The surface that this nanobody covered on bacterial E2 family protein E was made of loops rich in glycine, proline and small nonpolar residues, beside strands bearing charged side chains.

The target sequence was: MEYLNAKAPGHQVTTEGGVICVLVPSYPLPKGFDREDCDLLVRLAPGYPDVPPDMWWFDPPVRRIDGVVIPATESREGHLGRQWQRWSRHFTAGQWRSGIDSLQSYFALIRNELLKAAPGAS

The starting nanobody was: QLQLVESGGGLVQAGGSLRLSCTASGSYHFMGWFRQGPGKEREFVAVIFKDSGLAYYVDSVKGRFTISRDNAKNTLYLQMNSLKSEDTAVYYCAAEDKYDNARLYWGKGTRVTVSS

Computed backbone of the complex, before any changes:
Amino acid sequence: MEYLNAKAPGHQVTTEGGVICVLVPSYPLPKGFDREDCDLLVRLAPGYPDVPPDMWWFDPPVRRIDGVVIPATESREGHLGRQWQRWSRHFTAGQWRSGIDSLQSYFALIRNELLKAAPGAS
Amino acid sequence: QLQLVESGGGLVQAGGSLRLSCTASGSYHFMGWFRQGPGKEREFVAVIFKDSGLAYYVDSVKGRFTISRDNAKNTLYLQMNSLKSEDTAVYYCAAEDKYDNARLYWGKGTRVTVSS
Repeated sequence: MEYLNAKAPGHQVTTEGGVICVLVPSYPLPKGFDREDCDLLVRLAPGYPDVPPDMWWFDPPVRRIDGVVIPATESREGHLGRQWQRWSRHFTAGQWRSGIDSLQSYFALIRNELLKAAPGAS
Repeated sequence: QLQLVESGGGLVQAGGSLRLSCTASGSYHFMGWFRQGPGKEREFVAVIFKDSGLAYYVDSVKGRFTISRDNAKNTLYLQMNSLKSEDTAVYYCAAEDKYDNARLYWGKGTRVTVSS
């Protein structure tokens, strides 16, 4: 977790049900959402980093300021005794490169997806 | 309470093949196979994600093992080819439950023994 210690020193790592949960409190959101920040949860399956992370979760839910629905964010899931908004985004074949990609690249992907979901994205 | 039932283990000579099956009783985020060899810790073998359908493998089994599933039967398969003595282990099916705080559930295991 060297990246997390350097870039998100307030992060929390726990194990729940055999899955490593990485909680980033007060993760900053780009402009255009109904909040400036939100707690972000990333879950690492057994076999990480050969196995990529899949999906991510926010609490409280993140919504666009203009009220337009963000696709594939309607699900709510219980993790760590809390209820989370799930963002269902998945890799395609070849996108996750073993030995190259890591949590650092996954957080960059999350940031890019937030920018794409914001109002005024082309 | 996700239930997982494995089958297909047995004794096989090196270079041989086996196919393991695991049937799940409910919905999951991923399913996969893990193994525990004699005197060793449990290790990851292969996983498949429900929504993407993509599979991932530990390096030592790439090219020899293939994970697949039959969604109609909610069943996961592990085709193990070109078996080696180091593949000897109890193989456990595991799944992350979709509804129960995403808990990881385990089967009881099926023994695979690869003889020289």

All structures and binding effects here came from calculation rather than experiment. Numbering ran sequentially along each chain, without an antibody scheme. Each round was compared with the working design, the best variant up to that point.

Round 1 put glutamate in place of Phe30, whose ring rested on the target's Ala45 and Pro46. Predicted affinity was lower, and the starting design was retained. No reliable bound structure emerged, but a carboxylate probably suited this nonpolar patch poorly, since burying a charge costs it its hydration.

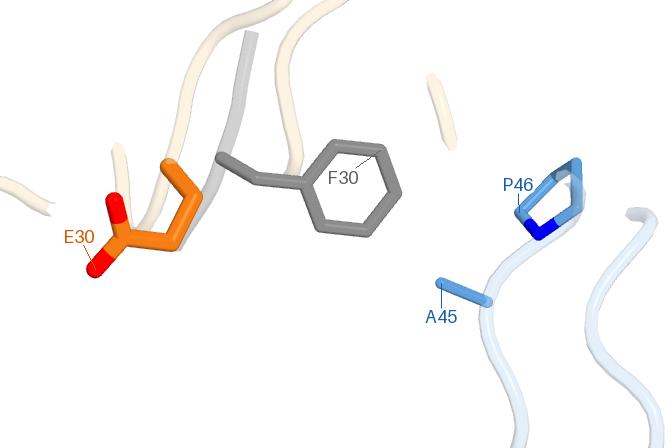
Glutamate (orange) in place of Phe30 (gray), beside target Ala45 and Pro46 (blue). Only one of the repeated predictions is pictured each time, with dashes for its possible hydrogen bonds; the text follows the consensus of the predictions, so the two can differ.

Round 2 combined aspartate in place of Phe49 with tyrosine in place of Asn101. The phenylalanine had covered target Val51, Pro52 and Asp54, while the asparagine had met target Gly78. By the model, this variant was less likely to bind. Its placement was uncertain; trading a ring for an acid near another acid may have hurt, although neither substitution was tested alone.

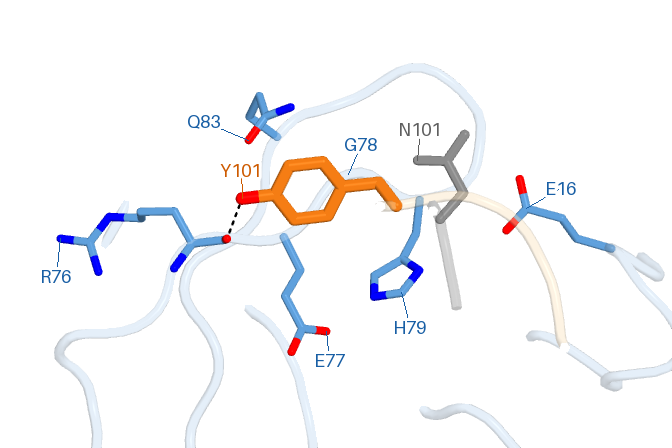
Tyrosine in place of Asn101, near target Glu77, Gly78 and His79.

Round 3 tried tyrosine in place of Phe30, the ring on target Ala45 and Pro46. Predicted affinity was far higher, and this became the working design. Tyrosine kept both contacts, and the binder's Tyr56 now reached target Trp96. Retaining a ring while adding a hydroxyl may have adjusted the fit, but the contacts did not fully explain so large a gain.

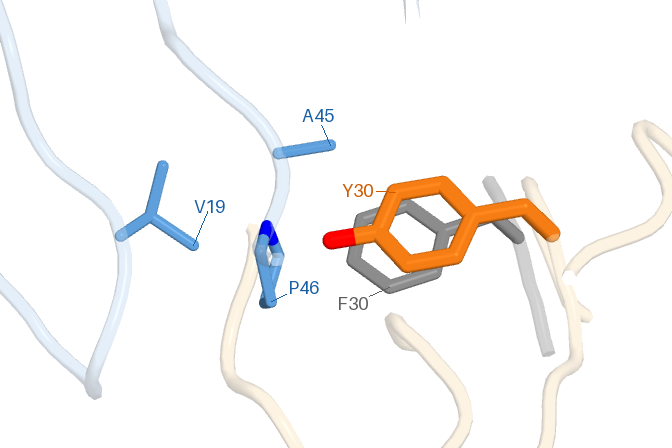
Tyrosine in place of Phe30, with target Val19, Ala45 and Pro46.

In round 4, asparagine stood in place of Leu54, which had leaned on target Thr92 and Ala93. Predicted affinity was about the same, so the working design kept leucine. The new amide hydrogen-bonded to the backbone of target Phe91, while binder Tyr56 left target Trp96. The polar bond seemed roughly to offset the lost packing.

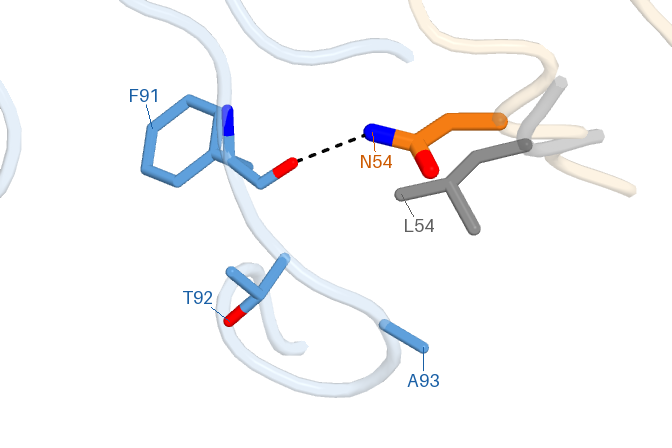
Asparagine in place of Leu54, beside target Phe91, Thr92 and Ala93.

Round 5 brought phenylalanine in place of Leu54, on target Thr92 and Ala93, and glycine in place of Asn101, which only grazed target Glu16, Gly78 and His79. The predicted effect was negative. The ring extended its packing to target Phe91, and glycine just brushed Gly78. Added bulk or a more flexible binder loop could have outweighed the extra contact.

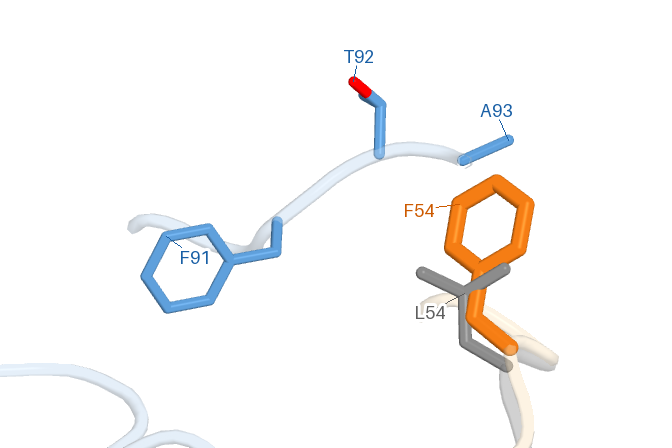
Phenylalanine in place of Leu54, beside target Phe91, Thr92 and Ala93.

Round 6 put arginine in place of Tyr30, over target Ala45 and Pro46, and alanine in place of Glu96, the salt-bridge partner of target Arg43. The pair was predicted to bind far more weakly. The complex could not be modelled with confidence. Setting a charge on a nonpolar patch and removing an ion pair were both plausible causes.

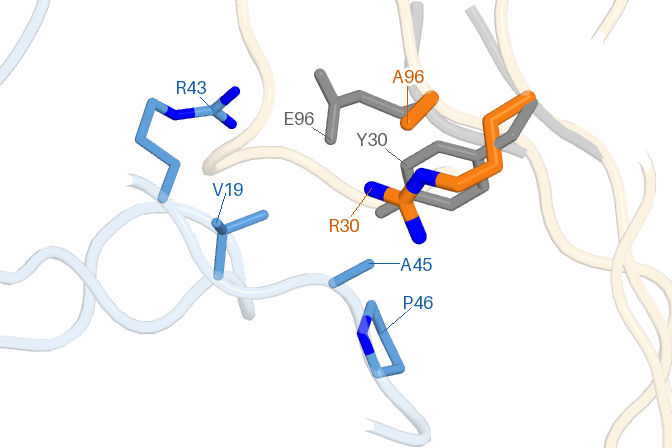
Arginine in place of Tyr30 and alanine in place of Glu96, laid onto the earlier design's pose near target Arg43, Ala45 and Pro46.

Round 7 paired asparagine in place of Leu54, against target Thr92 and Ala93, with arginine in place of Ala102, whose backbone hydrogen-bonded to target Arg43. The variant was predicted to bind more tightly, and both substitutions were carried forward. Asn54 again bonded to the backbone of target Phe91. Arg102 kept its backbone bond, lay along target Arg43, Met55 and Glu77, and formed a salt bridge with Glu77. Because asparagine alone had been neutral, the arginine probably supplied the gain, despite the nearby positive charges of target Arg43 and Arg86.

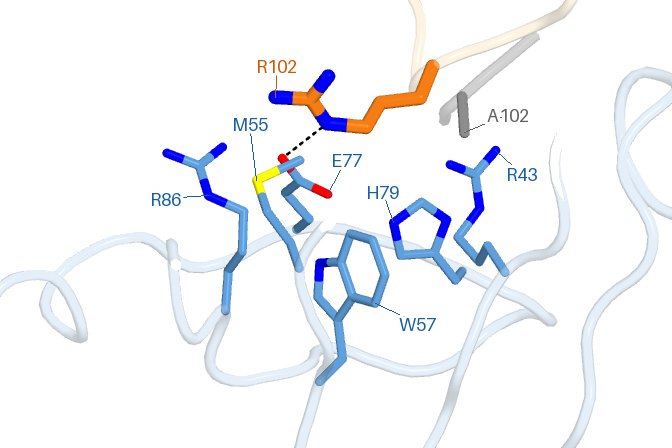
Arginine in place of Ala102, among target Arg43, Met55, Glu77 and Arg86.

Round 8 introduced tyrosine in place of Lys98, which had no lasting target contact, and alanine in place of Leu104. The leucine had sat against target Gly18 and Pro46 and shared a main-chain hydrogen bond with target Gly17. Predicted affinity was much lower. No dependable pose was found, but alanine was probably too short to replace leucine's packing; the tyrosine may also have contributed.

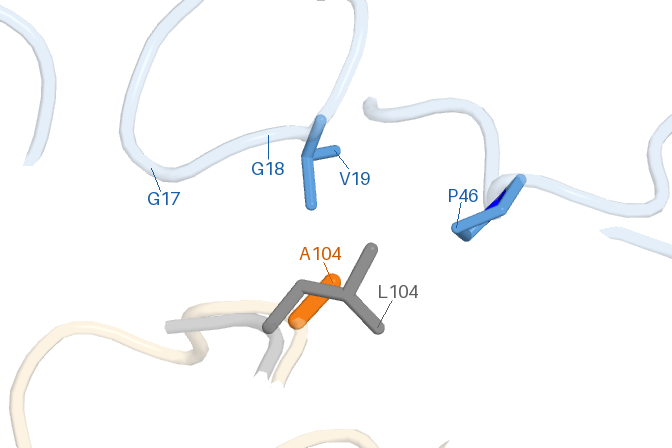
Alanine in place of Leu104, near target Gly17, Gly18, Val19 and Pro46.

Round 9 used phenylalanine in place of Arg103, which touched target Gly17, with alanine in place of Leu104, beside target Gly17, Gly18 and Pro46. This variant was far inferior by the score, and its binding geometry was unresolved. Sharing the alanine with the previous round strengthened the suspicion that binder position 104 needed bulk, without isolating it.

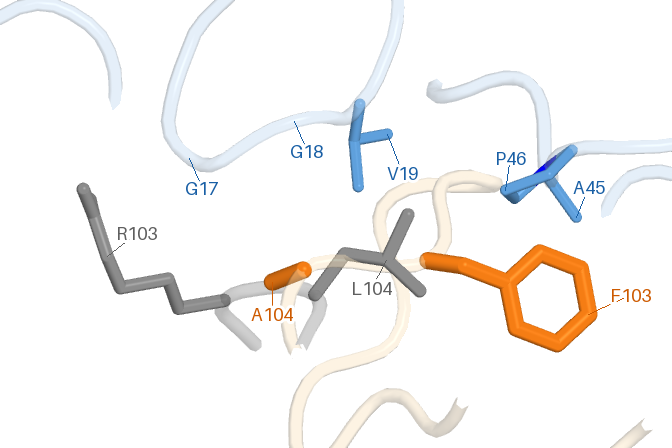
Alanine in place of Leu104 and phenylalanine in place of Arg103, laid onto the earlier design's pose near target Gly17, Gly18 and Pro46.

Round 10 set tyrosine in place of both His29 and Val47. The histidine had hydrogen-bonded to target Asp54 and touched Met55, and the valine had met target Val51. By the model, binding was far less likely. With no trustworthy structure to inspect, crowding by the larger rings, especially at the compact valine site, was only a guess.

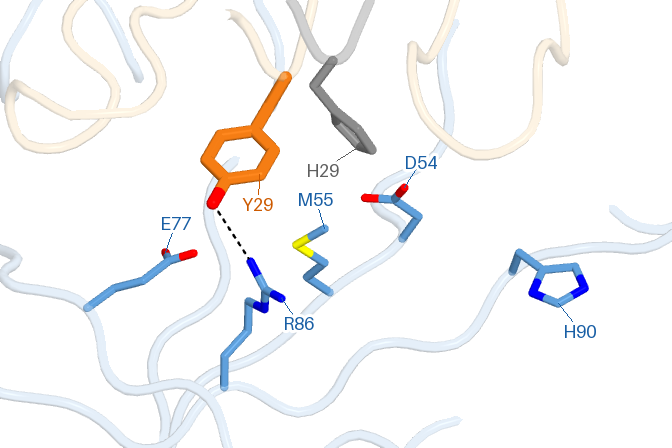
Tyrosine in place of His29, near target Asp54, Met55 and Arg86.

Round 11 had leucine in place of Tyr30, on target Ala45 and Pro46, and phenylalanine in place of Arg102, which engaged target Arg43, Met55 and Glu77. The predicted effect was negative. Leucine merely skimmed Ala45. Phenylalanine kept the backbone bond and lay against target Met55, Glu77 and Arg86, but could form no salt bridge, and binder Glu96 lost its own bridge to Arg43. New contacts from binder Tyr56 to target Val51 and binder Asn101 to target Gly78 apparently did not compensate.

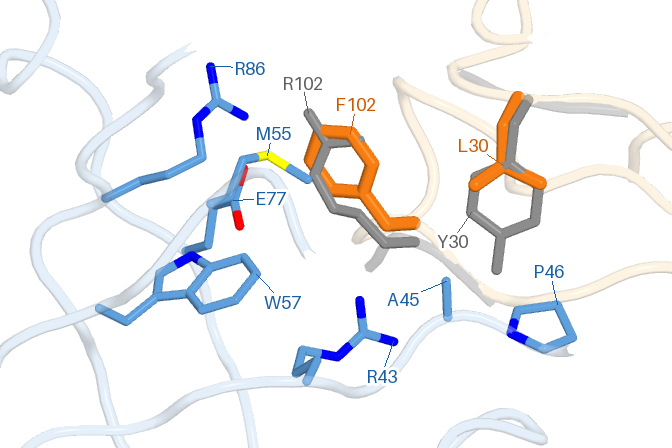
Phenylalanine in place of Arg102 and leucine in place of Tyr30, with target Arg43, Ala45, Pro46 and Glu77.

Round 12 tested phenylalanine in place of Tyr30, against target Ala45 and Pro46, with proline in place of Leu104, which bonded to target Gly17 and covered Gly18 and Pro46. Much weaker binding was predicted, and no convincing complex resulted. The phenylalanine reversed an earlier gain, while proline, lacking a backbone amide hydrogen, may have disrupted the main-chain pairing.

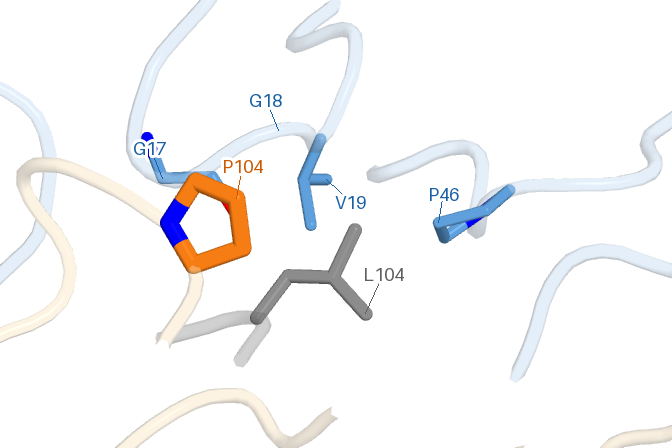
Proline in place of Leu104, beside target Gly17, Gly18 and Pro46.

Round 13 put leucine in place of Asn54, which bonded to target Phe91, and isoleucine in place of Leu104, next to target Gly17, Gly18 and Pro46. The result was superior by the score and became the working design. Leu54 regained target Thr92 and Ala93, while Ile104 kept its predecessor's contacts and added target Val19. Binder Trp106 took over from Tyr30 on target Pro46. Since the exchange at position 54 had earlier been neutral, isoleucine's different branching was the likelier source of the gain.

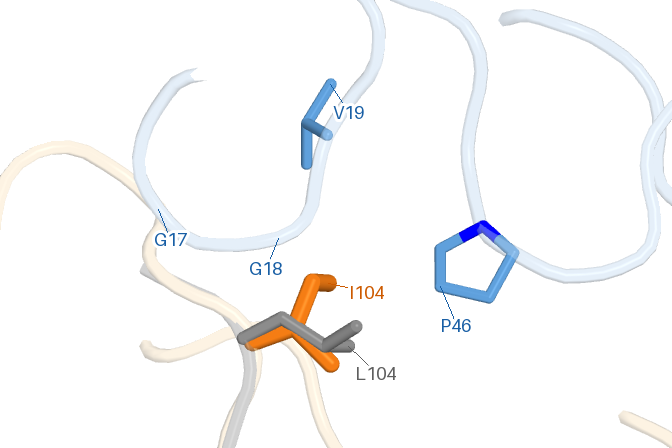
Isoleucine in place of Leu104, beside target Gly17, Gly18, Val19 and Pro46.

In round 14, tryptophan went in place of Arg102, which lay along target Met55, Glu77 and His79 and paired its charge with Glu77. Predicted affinity was lower. The indole preserved that packing and the backbone bond to target Arg43, but offered Glu77 only a hydrogen bond, and binder Trp106 left target Pro46. This suggested that the positive charge mattered beyond filling space.

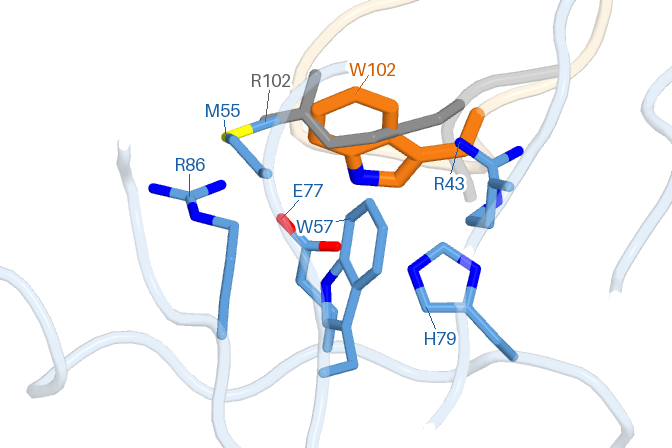
Tryptophan in place of Arg102, among target Arg43, Met55, Glu77 and His79.

Round 15 joined tyrosine in place of Leu54, on target Thr92 and Ala93, with tryptophan in place of Glu96, which paired with target Arg43. The model judged this variant far less likely to bind and could not place it reliably. As in round 6, losing the acid was a plausible cause, although either large ring might also have clashed.

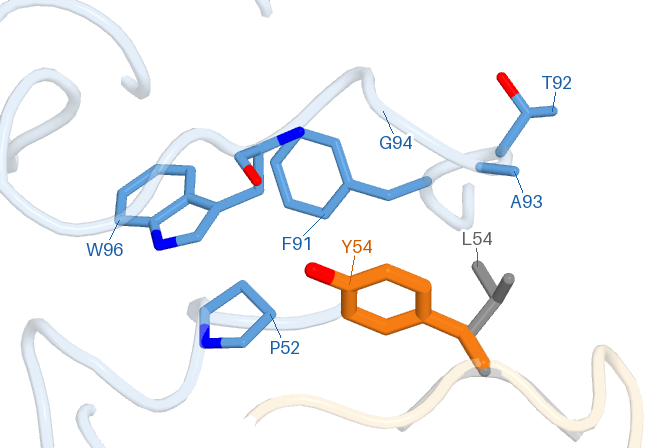
Tyrosine in place of Leu54, laid onto the earlier design's pose near target Phe91, Thr92 and Ala93.

Round 16 examined tyrosine in place of His29, the partner of target Asp54 and Met55. The variant was predicted to bind more weakly. Tyrosine still touched Met55 but hydrogen-bonded to target Arg86 instead of Asp54, and binder Arg102 shifted off Met55 toward target Trp57 and the like-charged Arg43. The larger ring may thus have unsettled its neighbour.

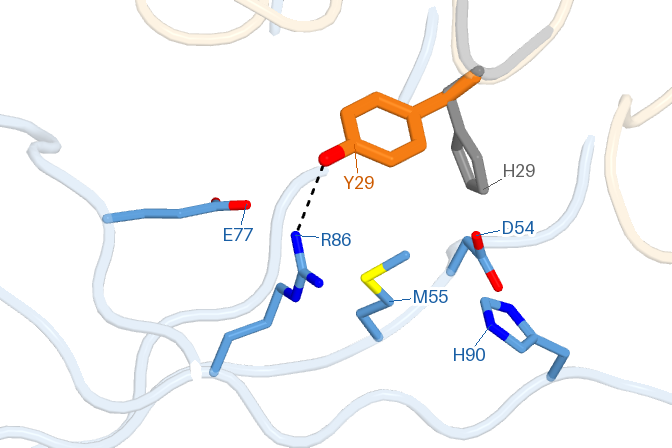
Tyrosine in place of His29, with target Asp54, Met55, Glu77 and Arg86.

Round 17 put proline in place of Asn101, which brushed target Arg43, Gly78 and His79, and leucine in place of Arg102, which contacted target Arg43, Met55, Glu77 and His79. The predicted effect was strongly negative. Proline made no persistent contact, and leucine reached only His79. The missing salt bridge and backbone bond probably mattered, perhaps compounded by proline reshaping the loop.

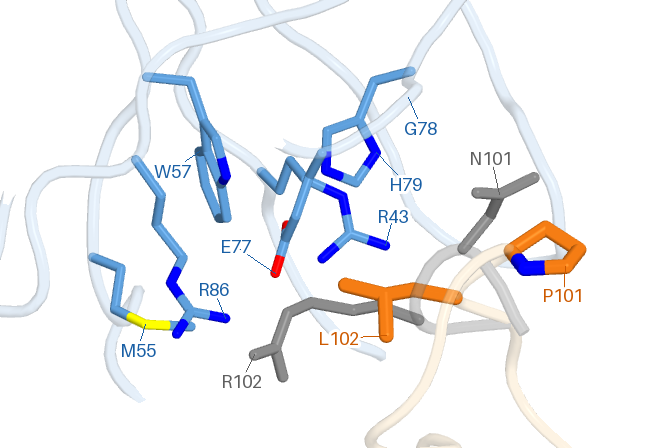
Leucine in place of Arg102 and proline in place of Asn101, near target Arg43, Glu77, Gly78 and His79.

The best design overall came from round 13, with a confidently modelled interface and far higher predicted affinity than the start. It carried tyrosine in place of Phe30, arginine in place of Ala102 and isoleucine in place of Leu104.

Its sequence was: QLQLVESGGGLVQAGGSLRLSCTASGSYHYMGWFRQGPGKEREFVAVIFKDSGLAYYVDSVKGRFTISRDNAKNTLYLQMNSLKSEDTAVYYCAAEDKYDNRRIYWGKGTRVTVSS

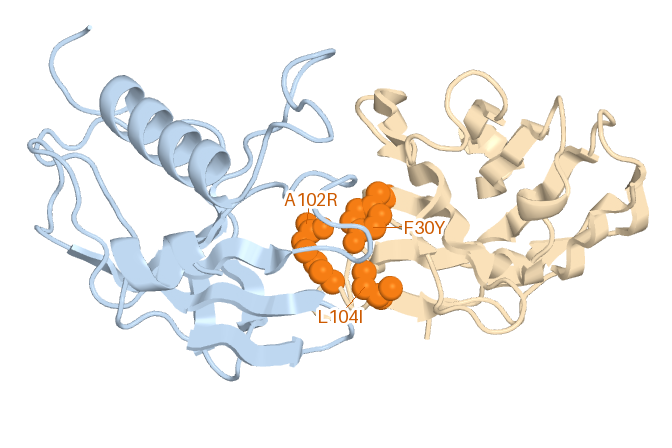
The whole final complex, with the target pale blue, the binder pale orange and side chains differing from the start as orange spheres.

The predictions favored a binder with tyrosine at position 30 beside target Ala45, arginine at 102 to pair with target Glu77, and isoleucine at 104 against target Gly18, Val19 and Pro46, its backbone bonded to Gly17. They preferred histidine to tyrosine at binder position 29, while position 54 accepted leucine or asparagine. Less directly, paired substitutions supported keeping the binder's acidic Glu96 opposite target Arg43, and its compact Val47 and aromatic Phe49 over target Val51. The changes to avoid were a charge at binder position 30, a neutral side chain at 102 and, on the evidence of pairs alone, removal of the acid at 96 or introduction of alanine or proline at 104.